Substitutions in a minibinder against a Yersinia DUF3757 protein

The target was a DUF3757 domain-containing protein from the Yersinia pseudotuberculosis complex: MKKSMLFLSLILSAPYIMANELSSCPNKSEISYQQGVYTTPDGKWLGVSVGVENSGDVRHFLYVKYIPYNAFNMDIGRLNNCTYALASGSVDMYFYDERALALEGVFVSLMGHMFWEKTTTSGKESYICTASSVNDCTFTRLDDDVVDDYKNRQ

The starting design was a 93-residue minibinder: MKILEYEIEVLKEEDVDEFLEKYGEKAPRLGALFLKELNKKVPEEELKKLYEKYDVDYIGVSGLVEIDGEKYKVAVVKNKNGSVNARYEKYEE

This is the structural model for those sequences.
């Protein structure tokens, strides 16, 4: 009896432990356009089109970019943006959560994830995934304690 | 994000860089968030009328915003075809 009550309490606290989480860019069907802004229903992905007339229709996923934290490595870095084709041009979608709102973005790890390739963005080393489906360009969203520990070692 | 103040102006193409250079760093993330909040105050259709009335391709919007108790100056330039350029700097009184 008491053993099952204890298990229930532990289960209820798991969502708030902020465990590392397998993730990917939003599916194109989740992205909608209204008044100059692209967004997902949960409000956590936002973007604006670059250099084109937008039509409100996202055509397909193009790529996702990752910027290593410090020296070029896949252990930890910033998820820069998920990019989708429009009828003309593209939209960069950025992830927002309540903790790292406007300026820095979400920290992730690429370790153990396939299809990521080293590339250069604005003269700096980065990683890109250009698979045809967001579900192939996976990454691990890192728990805040893991991010803080890594930052303290650097 | 809470928009504390904002100002809208029409821009000729040659004035866009000068408008943006008043503000520091590029901020596409903050720009998207700012426009989302601005749309709650100013209908897009009203902005579209400005392009036609003044025969311009660009609108600049500058503002003061608050995020988690910190204030920022933000600016966006919207092209009539939908593209956006955004800048920000921390507000210091």
């Amino acid at each position: 009896m008491k053993k099952s009550m204890l298990f229930l309490s532990l289960i209820l606290s798991a969502p708030y432990i902020m465990a590392n989480e397998l993730s990917s860019c939003p599916n194109k069907s989740e992205i909608s356009y209204q008044q100059g802004v692209y967004t997902t229903p949960d409000g956590k992905w936002l973007g604006v089109s670059v250099g084109v007339e937008n039509s409100g229709d996202v055509r397909h996923f193009l790529y996702v970019k990752y910027i290593p934290y410090n020296a070029f490595n896949m252990d930890i870095g910033r998820l820069n943006n998920c990019t989708y084709a429009l009828a003309s041009g593209s939209v960069d979608m950025y992830f927002y959560d309540e903790r790292a709102l406007a300026l820095e973005g979400v920290f992730v790890s690429l370790m153990g994830h396939m299809f990521w390739e080293k590339t250069t963005t604005s003269g700096k080393e980065s990683y890109i995934c250009t698979a045809s489906s967001v579900n192939d360009c996976t990454f691990t969203r890192l728990d805040d304690d893991v991010v803080d520990d890594y930052k303290n070692r650097q | 994000m809470k928009i504390l103040e904002y100002e809208i102006e029409v821009l000729k193409e040659e004035d866009v860089d000068e408008f943006l250079e008043k503000y520091g760093e590029k901020a596409p993330r903050l720009g998207a968030l700012f426009l989302k909040e601005l749309n709650k105050k100013v209908p897009e259709e009203e902005l579209k009328k400005l392009y036609e009335k003044y025969d311009v391709d660009y609108i600049g919007v500058s503002g003061l915003v608050e995020i988690d108790g910190e204030k920022y100056k933000v600016a966006v330039v919207k092209n009539k075809n939908g593209s956006v350029n955004a800048r920000y700097e921390k507000y210091e009184e």

The site comprised target strands and loops around Gln35 to Val37, Leu46 to Asn54, and Tyr94 to Leu103. The binder laid helix 2 across this largely nonpolar surface, while its strand 5 paired with the backbone of target Ser49. All structures and binding effects here were computed, and however plausible, they remain unmeasured predictions. Each round started from the parent, meaning the best design so far. Substituted residues are always the binder's.

1. Pro28 to Asn was paired with Lys78 to Leu. The proline, in helix 2, had rested on target Tyr94, while the lysine, in strand 4, had grazed target Gln35. The variant was predicted to bind more tightly and became the parent. Asn28 kept the tyrosine contact and added target Val48, whereas Leu78 made no lasting contact. Wider packing at position 28 may have helped, though the substitutions were not tested separately.

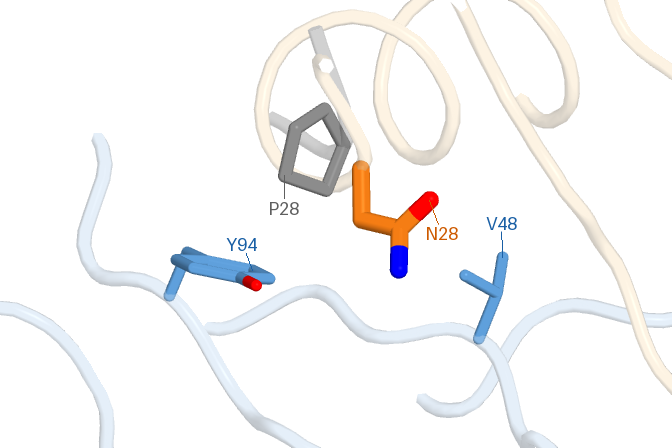
Pro28 to Asn, with the old side chain gray, the new one orange, and target Val48 and Tyr94 blue. Only one of the repeated predictions is pictured each time, with dashes for its possible hydrogen bonds; only those that persist from model to model count as bonds in the text.

2. This round combined Leu33 to Met and Lys36 to Ile in helix 2 with Tyr88 to Ala in strand 5. The old residues had touched target Tyr96, Leu46 and Leu103, respectively. Predicted binding weakened. Met33 kept its partner and Ile36 added target Val37 and Val48, but Ala88 hardly reached Leu103. The binder also shifted, and its Arg29 lost hydrogen bonds to target Phe95 and Tyr96. Those losses probably outweighed the added packing.

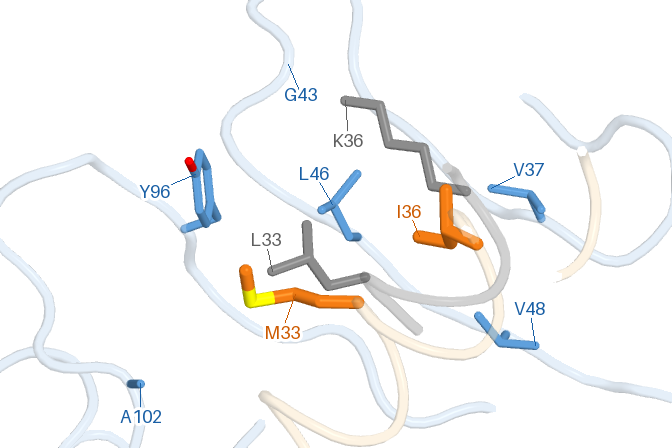
Lys36 to Ile and Leu33 to Met, near target Val37, Leu46, Val48 and Tyr96.

3. Ala27 to Ser and Asp57 to Asn, both in loops, came with Lys49 to Glu in helix 3. None of these positions had steadily touched the target. The result was predicted to bind more tightly, and all three were carried forward. The new residues made no steady contact either, so the contacts did not explain the gain.

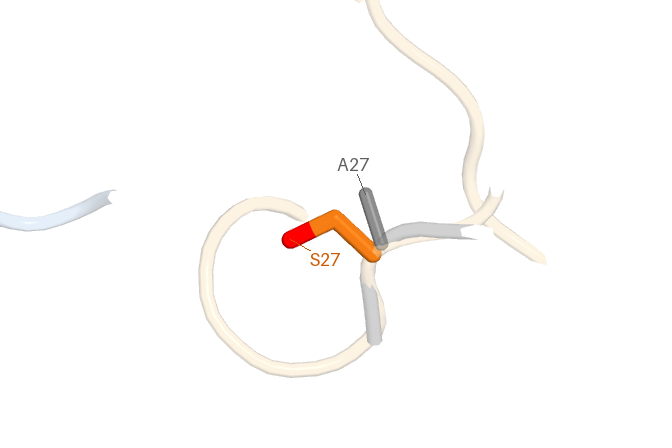
Ala27 to Ser, with no target residue near enough to draw.

4. Arg29 to His and Leu30 to Met changed neighbours in helix 2. Arg29 had packed against target Tyr94, Tyr96 and Ala102, hydrogen-bonded to the target backbone at Phe95, Leu101 and Ala102, and bonded to Tyr96 through its own backbone. Leu30 had leaned on target Leu103. This design was predicted to bind far more weakly. His29 held only Tyr94 and Ala102, and Met30 scarcely met Leu103. Histidine presumably could not match the reach and multiple donors of arginine.

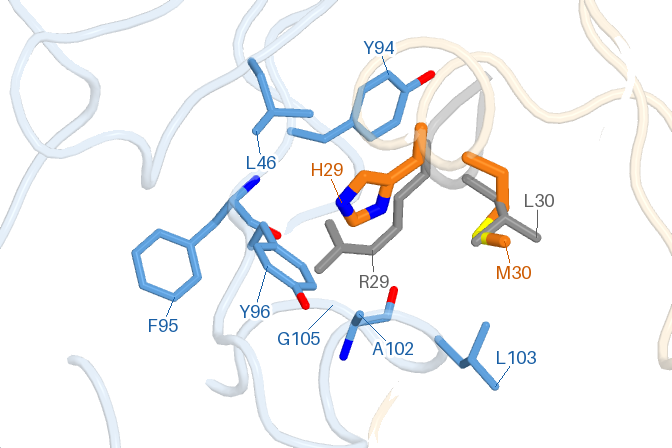
Arg29 to His and Leu30 to Met, beside target Tyr94, Tyr96, Ala102 and Leu103.

5. Next came Arg29 to Leu, Leu30 to Asp and Lys36 to Trp. In the parent, these residues engaged the target's Tyr94 to Ala102 stretch, Leu103 and Leu46, respectively. Much weaker binding was predicted. Trp36 spread onto target Thr39 and Gly43, but Leu29 retained only Tyr94 and Asp30 had no steady partner. Leucine has no side-chain donor for backbone carbonyls, and aspartate suits a nonpolar patch poorly, so both probably contributed.

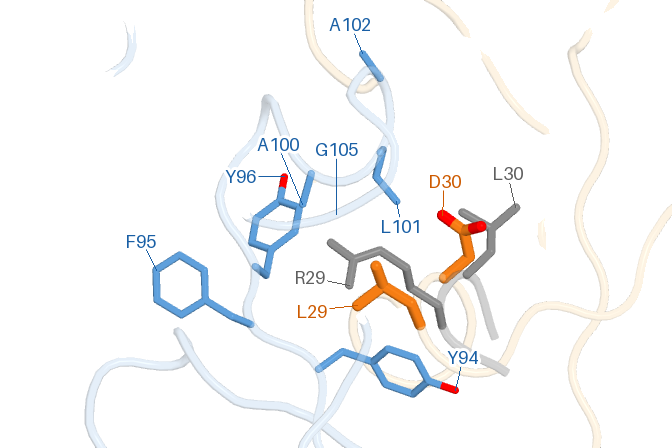
Arg29 to Leu and Leu30 to Asp, with target Tyr94, Phe95, Tyr96 and Ala102.

6. Arg29 to Lys was tried with Glu44 to Arg and Tyr72 to Ile. Arg29 had supplied its hydrogen-bond network, Glu44 in helix 3 had touched target Gln35, and Tyr72 in strand 4 had covered target Leu103. The variant was predicted to bind more weakly. Lys29 kept just the packing on target Tyr94 and the bond to Ala102. Arg44 stayed on Gln35, while Ile72 lost contact. A positive charge alone seemed unable to reproduce arginine's network, although the lost aromatic packing could also have mattered.

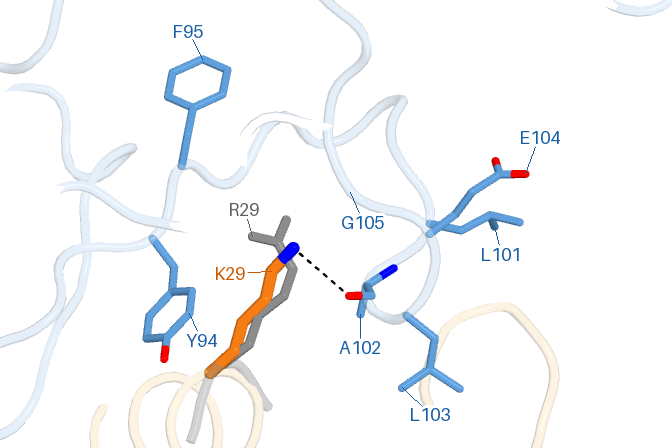
Arg29 to Lys, among target Tyr94, Phe95, Leu101 and Ala102.

7. Lys73 to Ile and Asn79 to Met altered strand 4 at positions with no regular target contact. Predicted binding was essentially unchanged, and the parent was retained. Ile73 remained out of contact and Met79 only brushed target Val52, probably burying too little surface to matter.

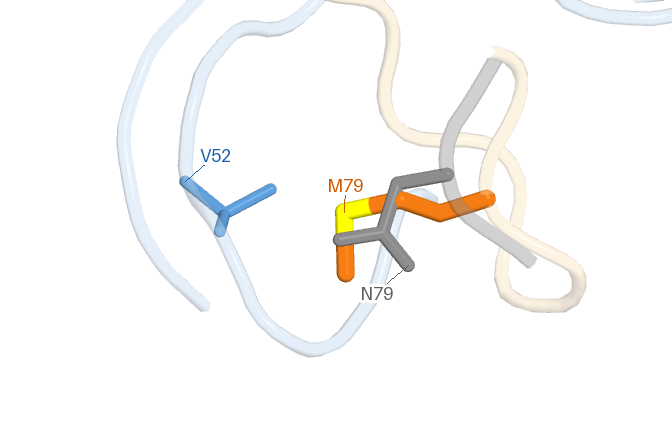
Asn79 to Met, next to target Val52.

8. Leu33 to Phe was combined with Ser83 to Leu. Leu33 had sat on target Tyr96, and Ser83 in strand 5 had lightly touched target Ser49 and Gly51. Together they gave a design predicted to bind much more weakly. Phe33 added target Leu46 and Leu101, and Leu83 reached target Val48, but the binder moved and its Arg29 lost Tyr96. The extra bulk may have levered it out of a better fit.

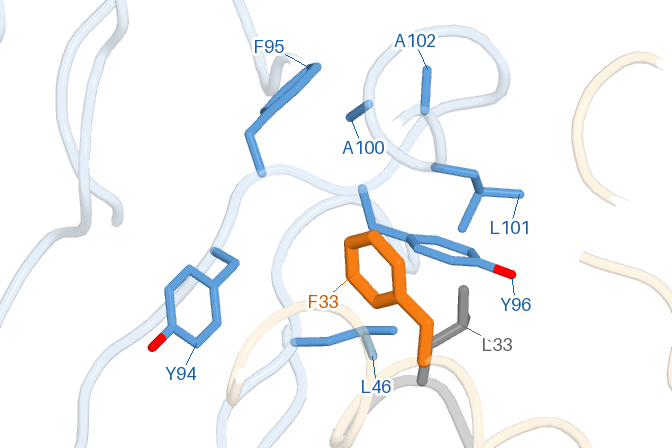
Leu33 to Phe, facing target Leu46, Tyr96 and Leu101.

9. The substitutions were Leu33 to Trp, Lys36 to Trp and Asn81 to Leu. The first two positions had contacted target Tyr96 and Leu46, while Asn81, in a loop, had hydrogen-bonded to the target backbone at Val52 and Asn54. The prediction was for weaker binding. The tryptophans kept their partners and added target Ala102 and Thr39, respectively, but Leu81 merely skimmed the target loop. Larger rings apparently did not repay the lost hydrogen bonds.

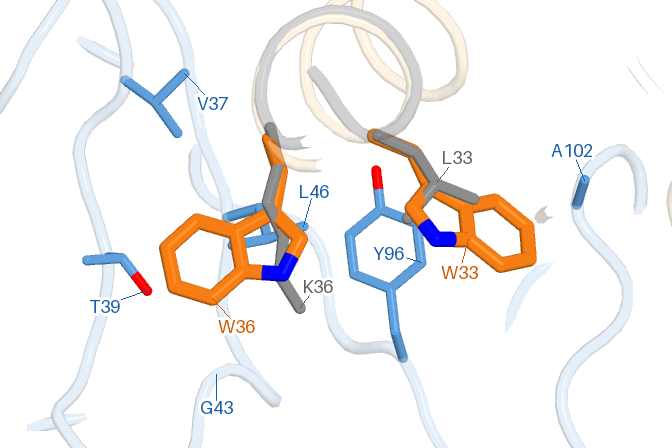
Lys36 to Trp and Leu33 to Trp, with target Thr39, Leu46, Tyr96 and Ala102.

10. Glu44 to Ser accompanied Gly82 to Met and Ser83 to Val. Glu44 had lain against target Gln35, and the two strand 5 residues had made only glancing contacts around target Ser49. Binding was predicted to be far weaker. Ser44 hydrogen-bonded to Gln35, Met82 met target Gly51 and Val52, and Val83 met target Val48. However, binder Asn28 and Val84 both lost Val48, and binder Asn81 lost its bond to Val52. Enlarging the strand residues may have crowded out established interactions.

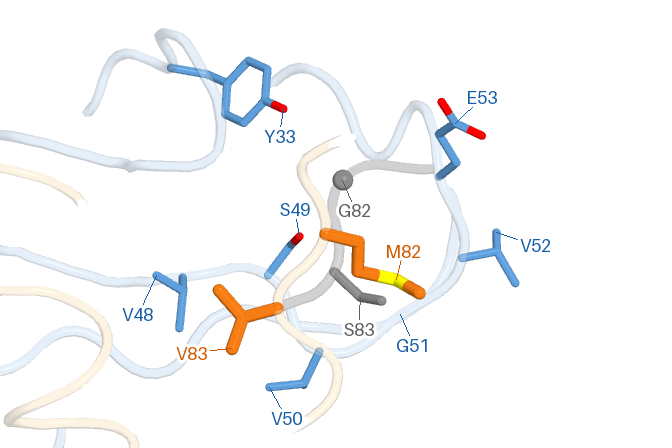
Gly82 to Met and Ser83 to Val, alongside target Val48, Ser49, Gly51 and Val52.

11. Leu30 to Ala and Leu35 to Asp replaced helix 2 leucines, the first of which had touched target Leu103 and the second target Gly36 and Val37. This variant was predicted to bind far more weakly. It could not be placed reliably on the target, so its contacts were unknown. Trimming one hydrophobic side chain and charging another plausibly removed packing that seated the helix.

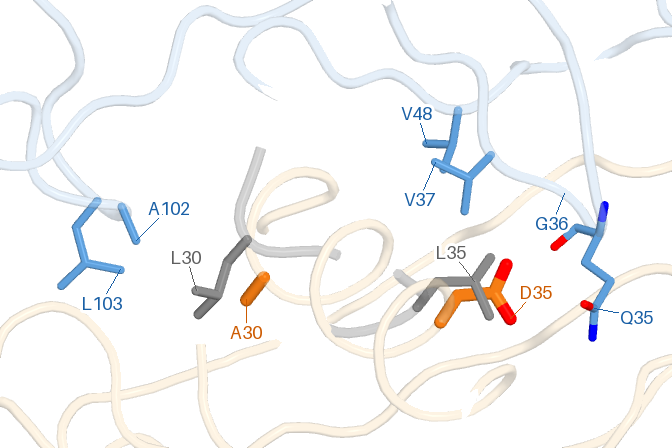
Leu35 to Asp and Leu30 to Ala, overlaid on the parent's pose near target Gly36, Val37 and Leu103.

12. This round brought Leu30 to Trp, Leu33 to Val and Glu44 to Lys, where the parent had contacted target Leu103, Tyr96 and Gln35. The modelled binding was weaker. Val33 and Lys44 kept their partners, with Val33 adding target Leu46, but Trp30 found no stable contact. The binder was displaced, and its Arg29 lost hydrogen bonds to target Tyr96 and Ala102. Reshaping the arginine's neighbours may have been enough to unseat it.

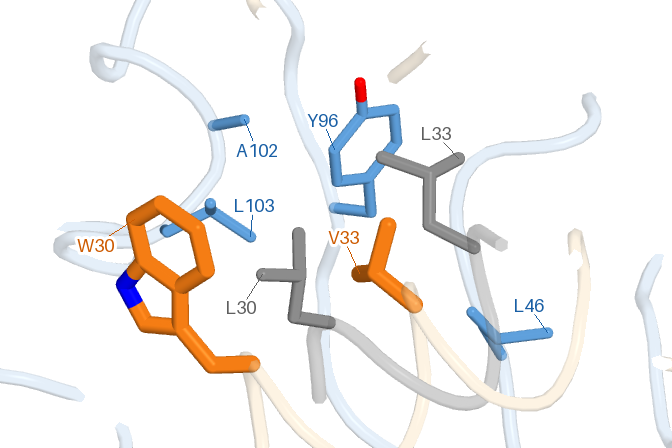
Leu33 to Val and Leu30 to Trp, near target Leu46, Tyr96, Ala102 and Leu103.

13. Ala32 to Met, Glu44 to Ile and Asp68 to Ile were made together. Ala32 in helix 2 had fitted against target Leu46 and Gly47, Glu44 had touched target Gln35, and Asp68, in a loop, had grazed target Leu101. The design was predicted to bind about as tightly as the parent and was not kept. In a shifted pose, Met32 added target Val48 and Tyr94, and Ile44 moved to target Val50. Binder Leu35 left target Gly36 and Val37, however, and the gains and losses seemed to cancel.

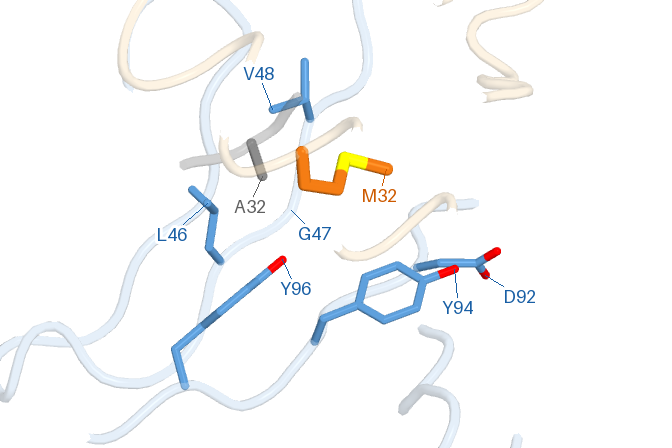
Ala32 to Met, with target Leu46, Gly47, Val48 and Tyr94.

14. Arg29 to Lys was paired with Val42 to Ser. The arginine had bridged the target's Tyr94 to Ala102 stretch, whereas the valine, in a loop, had only just reached target Gln35. The pair was predicted to weaken binding greatly. Lys29 retained target Tyr94, Tyr96 and the bond to Ala102, but lacked the bonds to Phe95 and Leu101. Ser42 remained marginal. This again suggested a need for arginine's branched guanidinium group, though the contacts did not explain why the loss exceeded that in round 6.

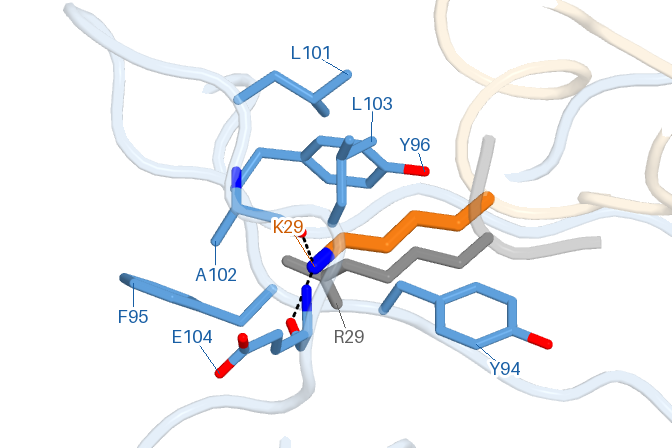
Arg29 to Lys, beside target Tyr94, Phe95, Tyr96, Leu101 and Ala102.

15. Lys36 to Ser came with Val61 to Met and Asn79 to Met. Lys36 had rested on target Leu46, while the other two, in strands 3 and 4, had no steady target partner. The variant was predicted to bind more tightly and became the parent. Ser36 still touched Leu46, and neither methionine made a lasting contact. Elsewhere, target Gln35 gained hydrogen bonds from binder Asn39 and the Glu44 backbone, plus packing from binder Leu47. A smaller residue at 36 may have let this region settle closer, but the methionines could also have acted through the fold.

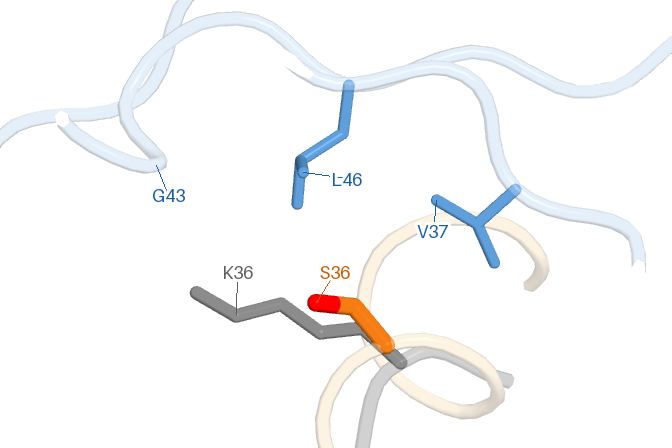
Lys36 to Ser, near target Val37, Gly43 and Leu46.

The best design came from round 15 and carried the substitutions of rounds 1, 3 and 15. It had a confidently modelled interface and was predicted to bind far more tightly than the start.

Its sequence was: MKILEYEIEVLKEEDVDEFLEKYGEKSNRLGALFLSELNKKVPEEELKELYEKYDVNYIGMSGLVEIDGEKYKVAVVLMKNGSVNARYEKYEE

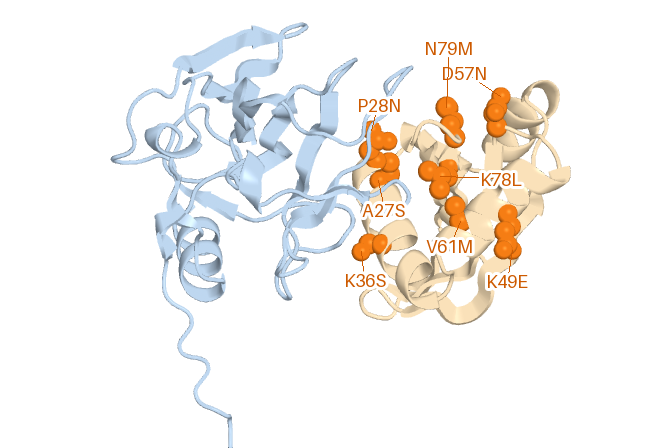
The final complex, with the target pale blue, the binder pale orange, and side chains that differ from the start as orange spheres.

For this target, the predictions favored an arginine at binder position 29, packed against target Tyr94 and Tyr96 and bonded to the nearby backbone. Around it they favored moderate-sized nonpolar side chains: Leu30, with Tyr72 and Tyr88, on target Leu103, Leu33 on target Tyr96, and Leu35 on target Gly36 and Val37. Compact Asn28, Ala32 and Ser36 suited the surface around target Leu46 to Val48, although methionine was tolerated at 32. The edges relied on hydrogen bonds, from binder Asn39 to target Gln35, binder Asn81 to target Val52, and the binder's Val84 backbone to target Ser49.

No substitution was tested alone, so these preferences remained inferences. The predictions argued against replacing binder Arg29 or Asn81, giving up the leucines at 30, 33 and 35, or placing bulky hydrophobic residues at 36, 82 and 83. Above all, they favored preserving the existing pose and its hydrogen bonds over adding packing that disturbed them.